Changes to a nanobody against UPF0102 protein EDC38_1458, one variant at a time

The target is UPF0102 protein EDC38_1458 from Pseudomonadota, and the binder is a nanobody; both are numbered sequentially along the chains shown here.

Target sequence: MTYNRPASAEAGKAAEQEAERYLTAQGLTVRDRNYRCKAGEIDLVMTDGNALVFVEVRLRRHNGFASAAETVDFRKQQKLIRAAQHYLQRTGLTDRVACRFDVVAFDPRRAAGAPITWLKDAFSAI

Starting nanobody: DVQLVESGGGLVQPGGSLRLSCAASESISSAVYTAWYRQGPGEQRELVAVILLDGSINYADSVKGRFTISRDNAKNMVYLLMSNLRPEDTAVYYCNRGVLDPWGQGTQVTVSS

Structure prediction before any mutation:
Amino acid sequence: MTYNRPASAEAGKAAEQEAERYLTAQGLTVRDRNYRCKAGEIDLVMTDGNALVFVEVRLRRHNGFASAAETVDFRKQQKLIRAAQHYLQRTGLTDRVACRFDVVAFDPRRAAGAPITWLKDAFSAI
Amino acid sequence: DVQLVESGGGLVQPGGSLRLSCAASESISSAVYTAWYRQGPGEQRELVAVILLDGSINYADSVKGRFTISRDNAKNMVYLLMSNLRPEDTAVYYCNRGVLDPWGQGTQVTVSS
């Protein structure tokens, strides 16, 4: 356990706040923040029209590889999917609402105007 | 809205150096990134350099090896050290720290003999 990373934790919080501001400006509405359960955690739960959107926020150090959005690994995807299922059960929304998983990444390599990328429907649950 | 004030521009000969400063009215630790942009005459604004809160940095290819972005959290300052300046670096330079934040007035850099 590494508790002595205040700059990293602070950066993560700033990234989540900026992602929320960005997505809200795009017309999404926040529903929940930092949902945690035994299966995993969800950075943001948003609504986009009729869809419930589970958002993974990434702040990536650039190392010359593919973008942070393209590198959300399978283990992380599975944890987010399980946490989303848990959320749906807890809120009574299972099978009642269209869902998708989005990624918002802050990546210095992808600064086409700003170093933020929003990937809608970035991966699917099985 | 966060107020950002750019300074440090001026007239310099080719090969010269300048340090630009970006002063924030609020703590820079509340923003995930700060970026420098530039806009030359009749051109679109282009990204020059970006520094993220975790220290990650990237540069436009045209300035790699010549420009250095840095920050001083205690002073709420972000800097752009420009070395080996060329006439094509002539532009108004802006800093910005959010897609929703308004642009400042910028600071003029002119590189000419």
């Amino acid at each position: 356990m590494t508790y002595n990373r205040p700059a990293s934790a602070e950066a993560g919080k700033a990234a989540e706040q900026e992602a929320e501001r960005y997505l809200t400006a795009q017309g999404l509405t926040v529903r929940d923040r930092n949902y945690r359960c035994k299966a995993g955690e969800i950075d943001l739960v948003m609504t986009d029209g009729n869809a419930l959107v589970f958002v993974e926020v990434r702040l990536r150090r650039h190392n010359g590889f593919a973008s942070a959005a393209e590198t959300v690994d399978f283990r992380k995807q599975q944890k987010l999917i399980r946490a989303a299922q848990h959320y749906l059960q807890r809120t009574g929304l299972t099978d009642r609402v269209a869902c998708r998983f989005d990624v918002v990444a802050f990546d210095p390599r992808r600064a086409a105007g700003a170093p933020i990328t929003w990937l809608k429907d970035a991966f699917s649950a099985i | 809205d966060v107020q950002l004030v750019e300074s440090g521009g001026g007239l310099v000969q080719p090969g010269g150096s300048l340090r630009l400063s970006c002063a924030a009215s609020e703590s820079i630790s509340s923003a995930v990134y700060t970026a420098w942009y530039r806009q030359g005459p009749g051109e679109q604004r282009e990204l020059v350099a970006v520094i993220l809160l975790d220290g990650s940095i990237n540069y436009a290819d045209s300035v790699k090896g010549r420009f250095t972005i840095s920050r001083d959290n205690a002073k709420n300052m972000v800097y752009l050290l420009m070395s080996n300046l060329r006439p094509e670096d002539t532009a108004v330079y802006y800093c910005n720290r959010g897609v929703l934040d308004p642009w400042g007035q910028g600071t003029q850099v002119t590189v000419s003999s």

Every structure and every verdict on binding below is computed from predicted complexes, not measured at the bench.

The first variant is V99F, in the binder's CDR3 loop. It scores far below the starting design, which stays the incumbent. V99 rests against the target's Y22, and in the variant the model no longer places F99 reliably. A likely reason is size: the phenyl ring is much bulkier than valine and may not fit the space beside Y22.

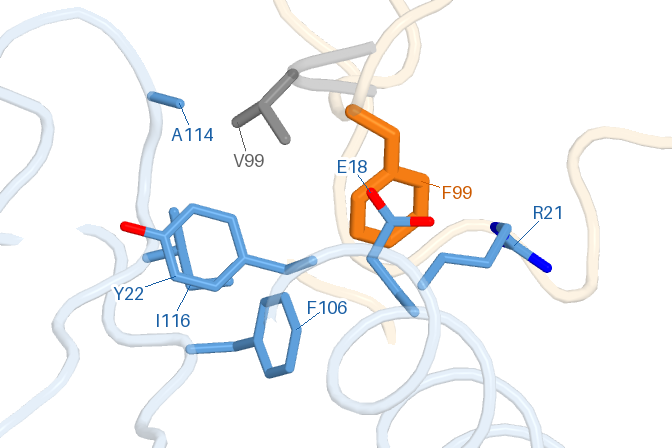
V99F, laid onto the earlier design's pose, with the old side chain in gray, the new one in orange and target residues including Y22, R21 and F106 in blue. Here and below, any dashes link polar atoms that lie close in one sampled model; the discussion ignores those that don't recur across predictions.

Next comes L53R, in CDR2. The variant is predicted to bind far worse, and the incumbent is kept. L53 sits against the target's A11, a small apolar contact, whereas R53 has no dependable position in the model. Arginine brings a positive charge that alanine cannot pair with, which probably makes it a poor substitute for leucine here.

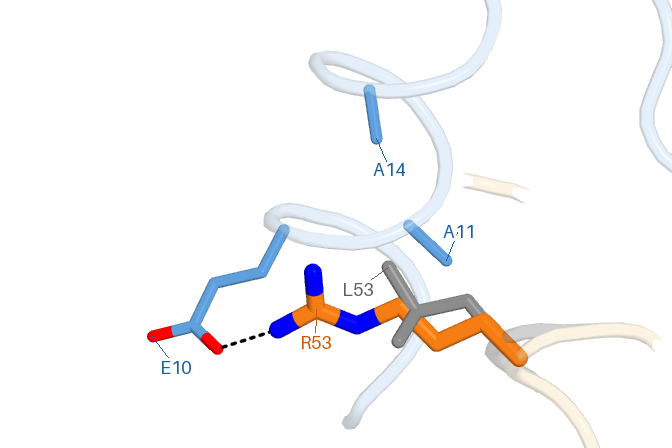
L53R, with target residues E10, A11 and A14.

The following variant carries two changes, Y33L in CDR1 and S56N in CDR2. Predicted affinity falls, so neither is carried forward. L33 still touches the target's P115, as Y33 does. S56 lies at the edge of R60, R61, H62 and P108, and N56 stays near only R61 and H62. Elsewhere L53 picks up E10, but V50 loses P115, L52 loses F106 and D54 loses L59. Leucine lacks tyrosine's aromatic ring, which may matter beside a proline, though the pair does not show which change does the harm.

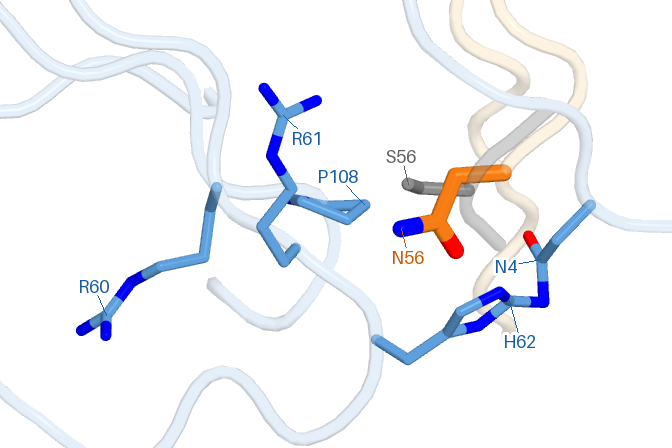
S56N, with target residues R60, R61, H62 and P108 among those drawn.

S56G in CDR2 and L100F in CDR3 are then tried together. The variant scores level with the incumbent, which is retained. G56 keeps only a marginal approach to the target's P108. L100 packs against R21 and A25, while F100 keeps A25 and exchanges R21 for Y22. Both side chains at position 100 are large and hydrophobic, which may be why one can stand in for the other.

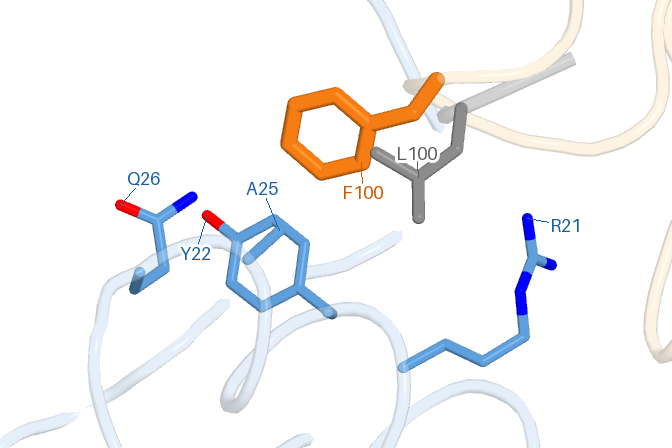
L100F, with target residues R21, Y22, A25 and Q26.

Two neighbors in CDR2 change next, L52F and L53F. Predicted affinity is essentially unchanged, and the incumbent stays. The binder settles in a somewhat different pose. F52 keeps the target's L59 and P108 and gains R61 but loses F106; F53 keeps A11 and adds L59 and R61. Around them, V32 trades F106 for L59, Y33 gains P108, Y37 hydrogen-bonds to the backbone of P108, and V50 and D54 lose P115 and L59 respectively. Phenylalanine is still hydrophobic, so the gains and losses plausibly cancel.

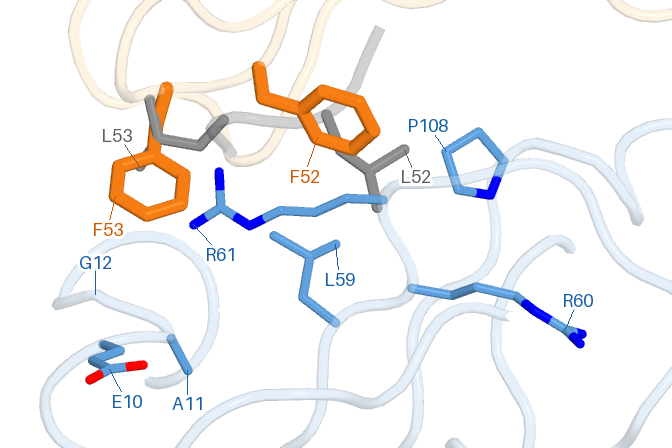
L52F and L53F, with target residues A11, L59, R61 and P108 among those drawn.

S30G, in CDR1, is the next change. The variant scores below the incumbent and is set aside. S30 only just reaches the target's A14, and G30 is not placed with confidence. So slight a contact does not account for the drop. Glycine's extra flexibility could disturb the loop, but that is a guess.

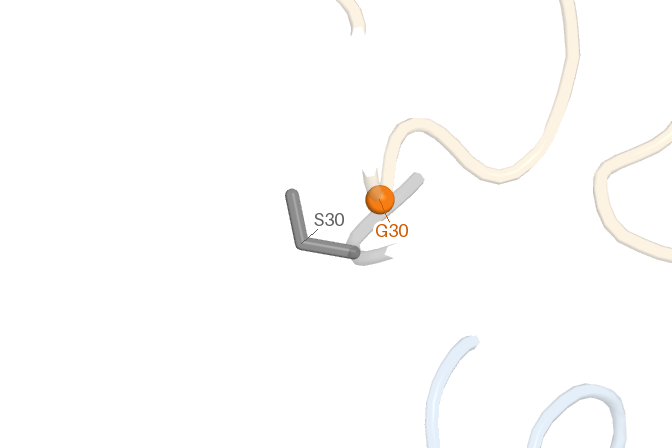
S30G, where no target residue lies close enough to be drawn.

Another pair follows, S29T in CDR1 and I57L in CDR2. This variant is predicted to bind better, and it becomes the new incumbent with both changes in place. S29 has no steady partner on the target, while T29 comes to the margin of E10 and A14. Position 57 stays at the edge of P108 with either side chain. Threonine's added methyl group may help it reach the target, but the contacts are too faint to explain the gain fully, and the two changes cannot be credited separately.

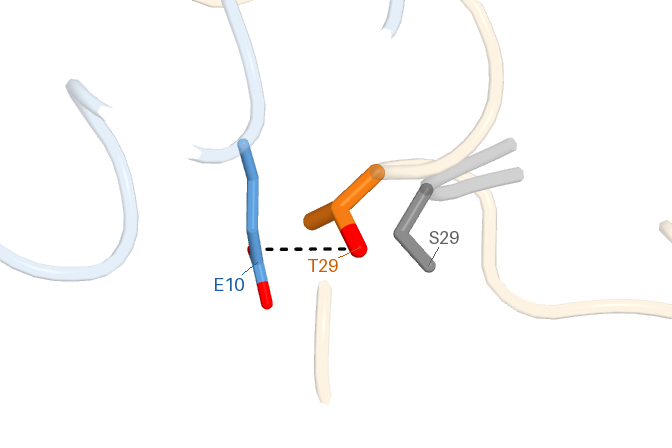
S29T, with target residue E10.

On this new background, D54R and G55Y are introduced together in CDR2. Predicted affinity drops sharply, and the incumbent holds. There, D54 and G55 each hydrogen-bond through their own backbone to the target's Y3, and D54 also packs on L59. Neither R54 nor Y55 is positioned reliably. An arginine at 54 would face the target's own R60 and R61, where like charges should repel; the bulk of Y55 may add to the trouble, and the pair leaves their shares unknown.

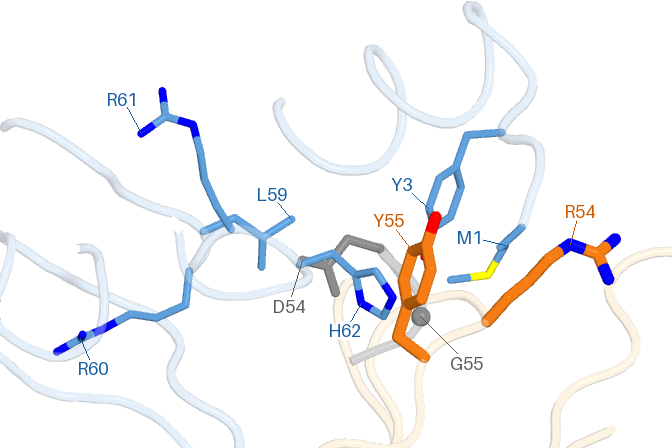
D54R and G55Y, laid onto the earlier design's pose, with target residues Y3, L59, R60 and R61 among those drawn.

D54H is tried alongside R97H in CDR3. The variant comes out about even with the incumbent, which is not replaced. H54 gives up the backbone bond to the target's Y3 but keeps L59, adds R61 and hydrogen-bonds to the backbone of R60. Position 97 has no steady contact before or after. Y33 gains F106 and N58 gains H62, while Y37 loses G113 and D101 loses its salt bridge with R21. New contacts appear to offset lost ones.

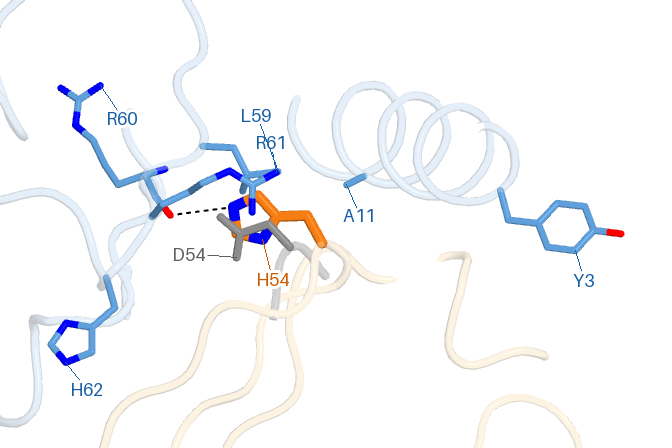
D54H, with target residues Y3, L59, R60 and R61 among those drawn.

L57T now revisits a position changed earlier in CDR2. It scores below the incumbent, so L57 remains. Leucine skirts the target's P108, and T57 skirts both P108 and H62. Y33 gains F106 and S56 gains H62, while Y37 loses G113. On contacts alone the variant should not look worse. Threonine is smaller and more polar than leucine, which may suit this spot less well.

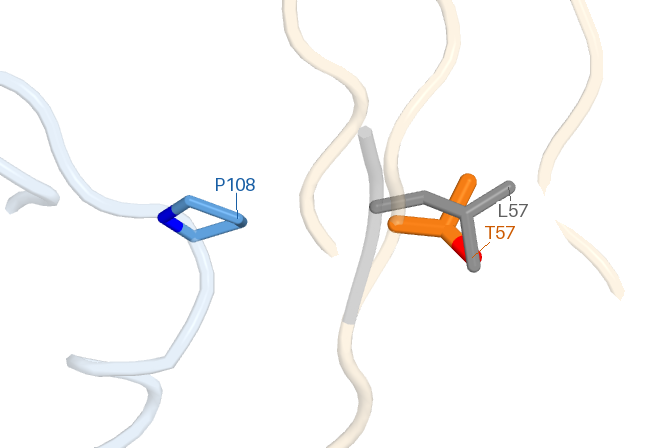
L57T, with target residue P108.

Y33Q follows in CDR1, this time as a single change. The variant is predicted to bind far worse, and Y33 is kept. The tyrosine packs on the target's P115; the glutamine has no trustworthy place in the model. Glutamine is polar and has no aromatic ring to lay against proline, a plausible reason for the loss.

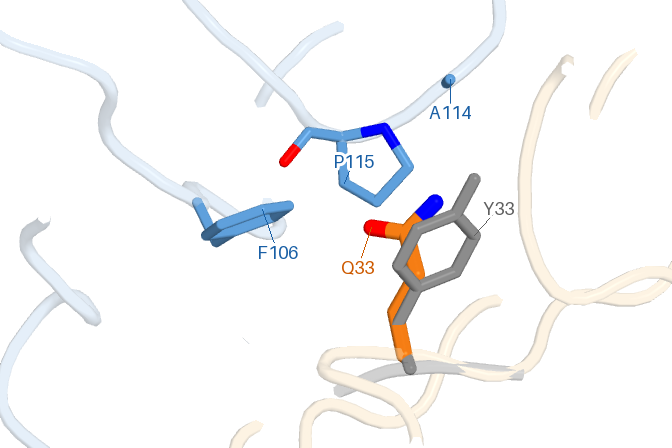
Y33Q, laid onto the earlier design's pose, with target residues F106, A114 and P115.

Two CDR2 changes come next, D54G and N58K. Predicted affinity falls steeply, and neither is adopted. The side chain of N58 hydrogen-bonds to the backbone of the target's P108 and packs on P108 and R109, while D54 holds Y3 and L59 as before. Both replacements lack a confident position. Lysine would place a positive charge near R109, and glycine leaves nothing to cover L59. Either could be costly, and the variant does not tell them apart.

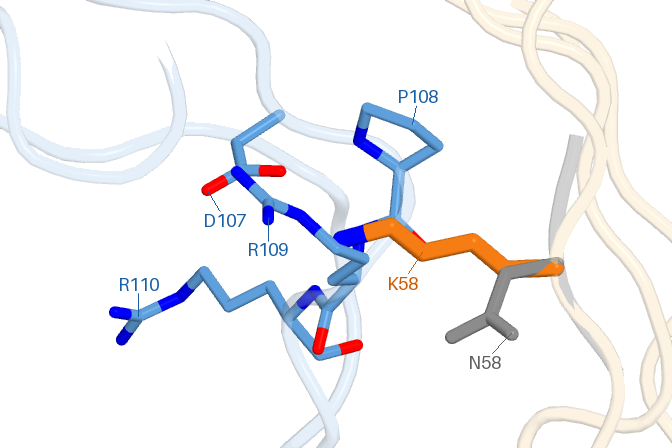
N58K, laid onto the earlier design's pose, with target residues D107, P108, R109 and R110.

D54L changes the same CDR2 position on its own. This variant scores above the incumbent and replaces it. L54 gives up the backbone bond to the target's Y3 but now packs on A11, L59 and R61. Nearby, V32 also reaches L59, L52 reaches P115 and S56 reaches P108. A hydrophobic side chain likely suits the apolar surface of L59 and A11 better than a charged one, even though the starting aspartate forms a salt bridge with R61.

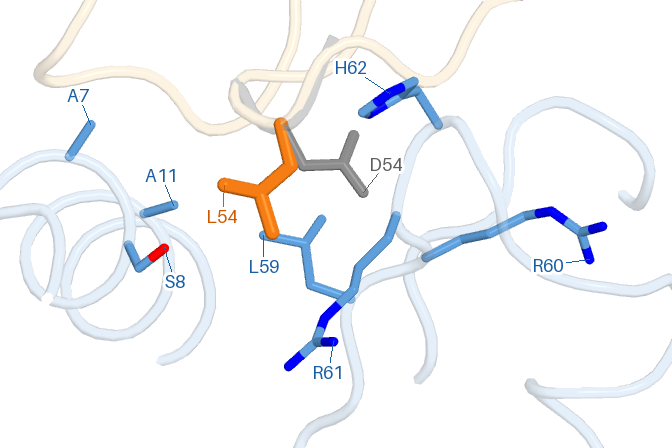
D54L, with target residues A11, L59, R60 and R61 among those drawn.

V32F, in CDR1, is tested against this incumbent. It is predicted to bind far worse and is dropped. V32 touches the target's A14, A15, E18, L59 and F106, a wide set of contacts for a small side chain. F32 cannot be placed with confidence. Phenylalanine is hydrophobic too, so its greater size is the likelier problem.

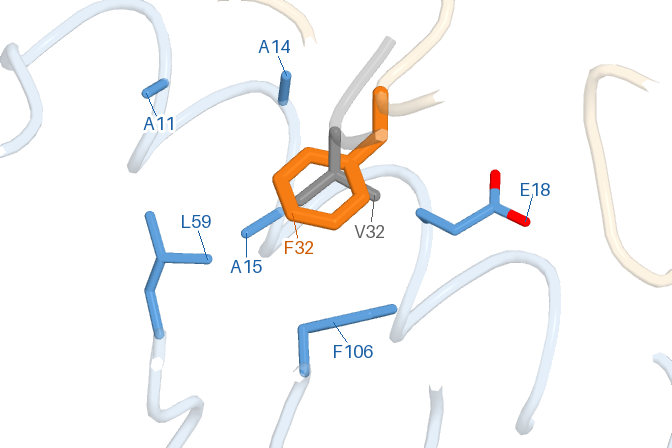
V32F, with target residues A14, A15, E18, L59 and F106 among those drawn.

L52F returns, now paired with G98V in CDR3. The variant scores far below the incumbent, which stands. L52 packs on the target's L59, F106, P108 and P115, and G98 only grazes E18; neither replacement has a reliable pose. L52F costs little beside L53F in the earlier background, so G98V, which adds bulk where there was none, may be to blame. The background differs, however, and the question stays open.

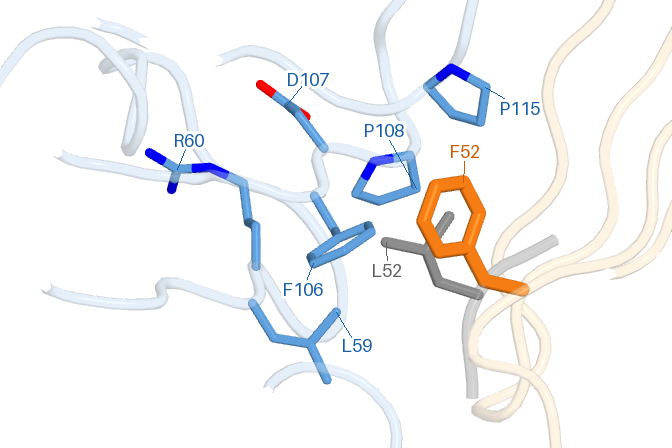
L52F, with target residues L59, F106, P108 and P115 among those drawn.

V32Y puts a different aromatic residue at position 32. Predicted affinity again falls a long way, and V32 stays. The contacts with A14, A15, E18, L59 and F106 on the target have no dependable counterpart for Y32. Like phenylalanine, tyrosine is much larger than valine, which again points to limited room.

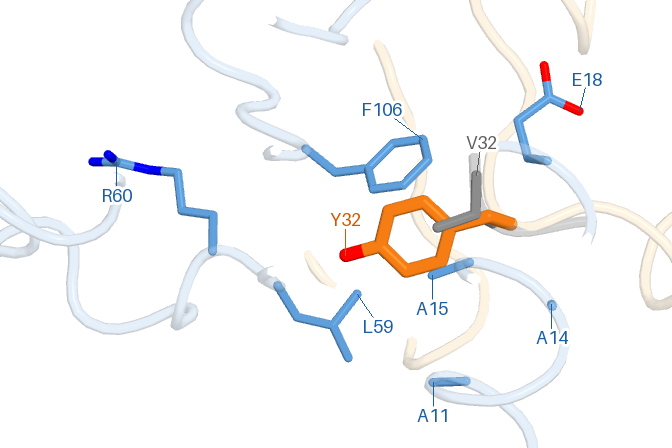
V32Y, with target residues A14, A15, E18, L59 and F106 among those drawn.

V32Q tries a polar, non-aromatic side chain at the same place. It too scores far below the incumbent, which is unchanged. Q32 is not placed reliably against the residues that V32 covers. Glutamine is longer than valine, and it is also polar where the target's alanines, L59 and F106 offer mostly apolar surface; either trait could count against it.

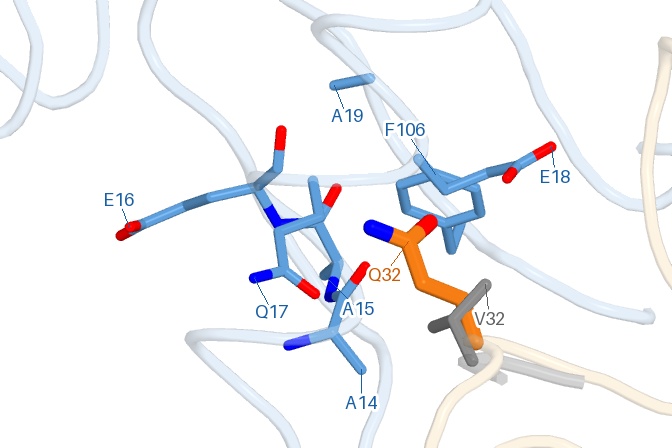
V32Q, laid onto the earlier design's pose, with target residues A14, A15, E18 and F106 among those drawn.

The best design is therefore the one carrying S29T, I57L and D54L. It is predicted to bind far better than the starting nanobody, though its modelled interface is only moderately confident. In it, T29 hydrogen-bonds to the target's E10.

Best design: DVQLVESGGGLVQPGGSLRLSCAASESITSAVYTAWYRQGPGEQRELVAVILLLGSLNYADSVKGRFTISRDNAKNMVYLLMSNLRPEDTAVYYCNRGVLDPWGQGTQVTVSS

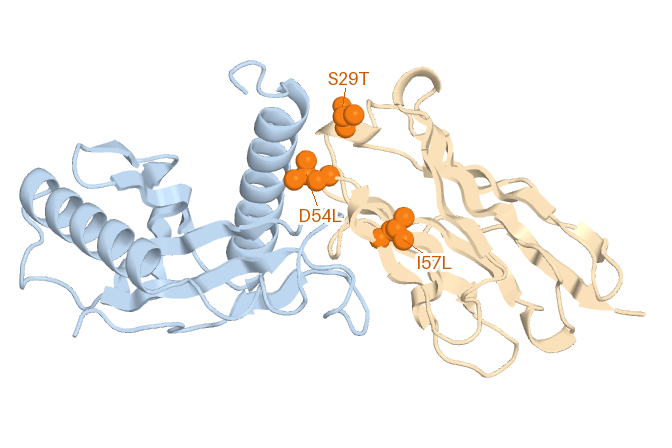
The whole final complex, with the target in pale blue, the binder in pale orange and the side chains that differ from the start as orange spheres.

What the predictions favor for this target is a mostly apolar, closely fitted surface. At the center, position 32 wants a compact hydrophobic residue: valine meets A14, A15, E18, L59 and F106, and phenylalanine, tyrosine and glutamine all fare far worse. Position 99, against Y22, likewise favors valine over phenylalanine. Position 33 wants tyrosine against P115; glutamine fails clearly, and leucine appears only in a weaker pair.

In CDR2, leucine at 54 is the best choice seen, covering A11, L59 and R61. Histidine there holds level alongside R97H, while arginine and glycine appear only in pairs that do much worse. Position 53 should stay hydrophobic and avoid arginine. Leucine serves well at 52, where phenylalanine gives mixed results in pairs. Asparagine at 58 bonds to the backbone of P108, and lysine is best avoided, though it was tried only with D54G. Leucine is preferred to threonine at 57, but its edge over isoleucine is not isolated from S29T.

At the rim, threonine at 29 is worth keeping for its bond to E10, and serine at 30 is favored over glycine. Position 100 seems to accept either leucine or phenylalanine. Overall, the predictions advise against added positive charge near the target's arginines and added bulk at positions 32 and 99.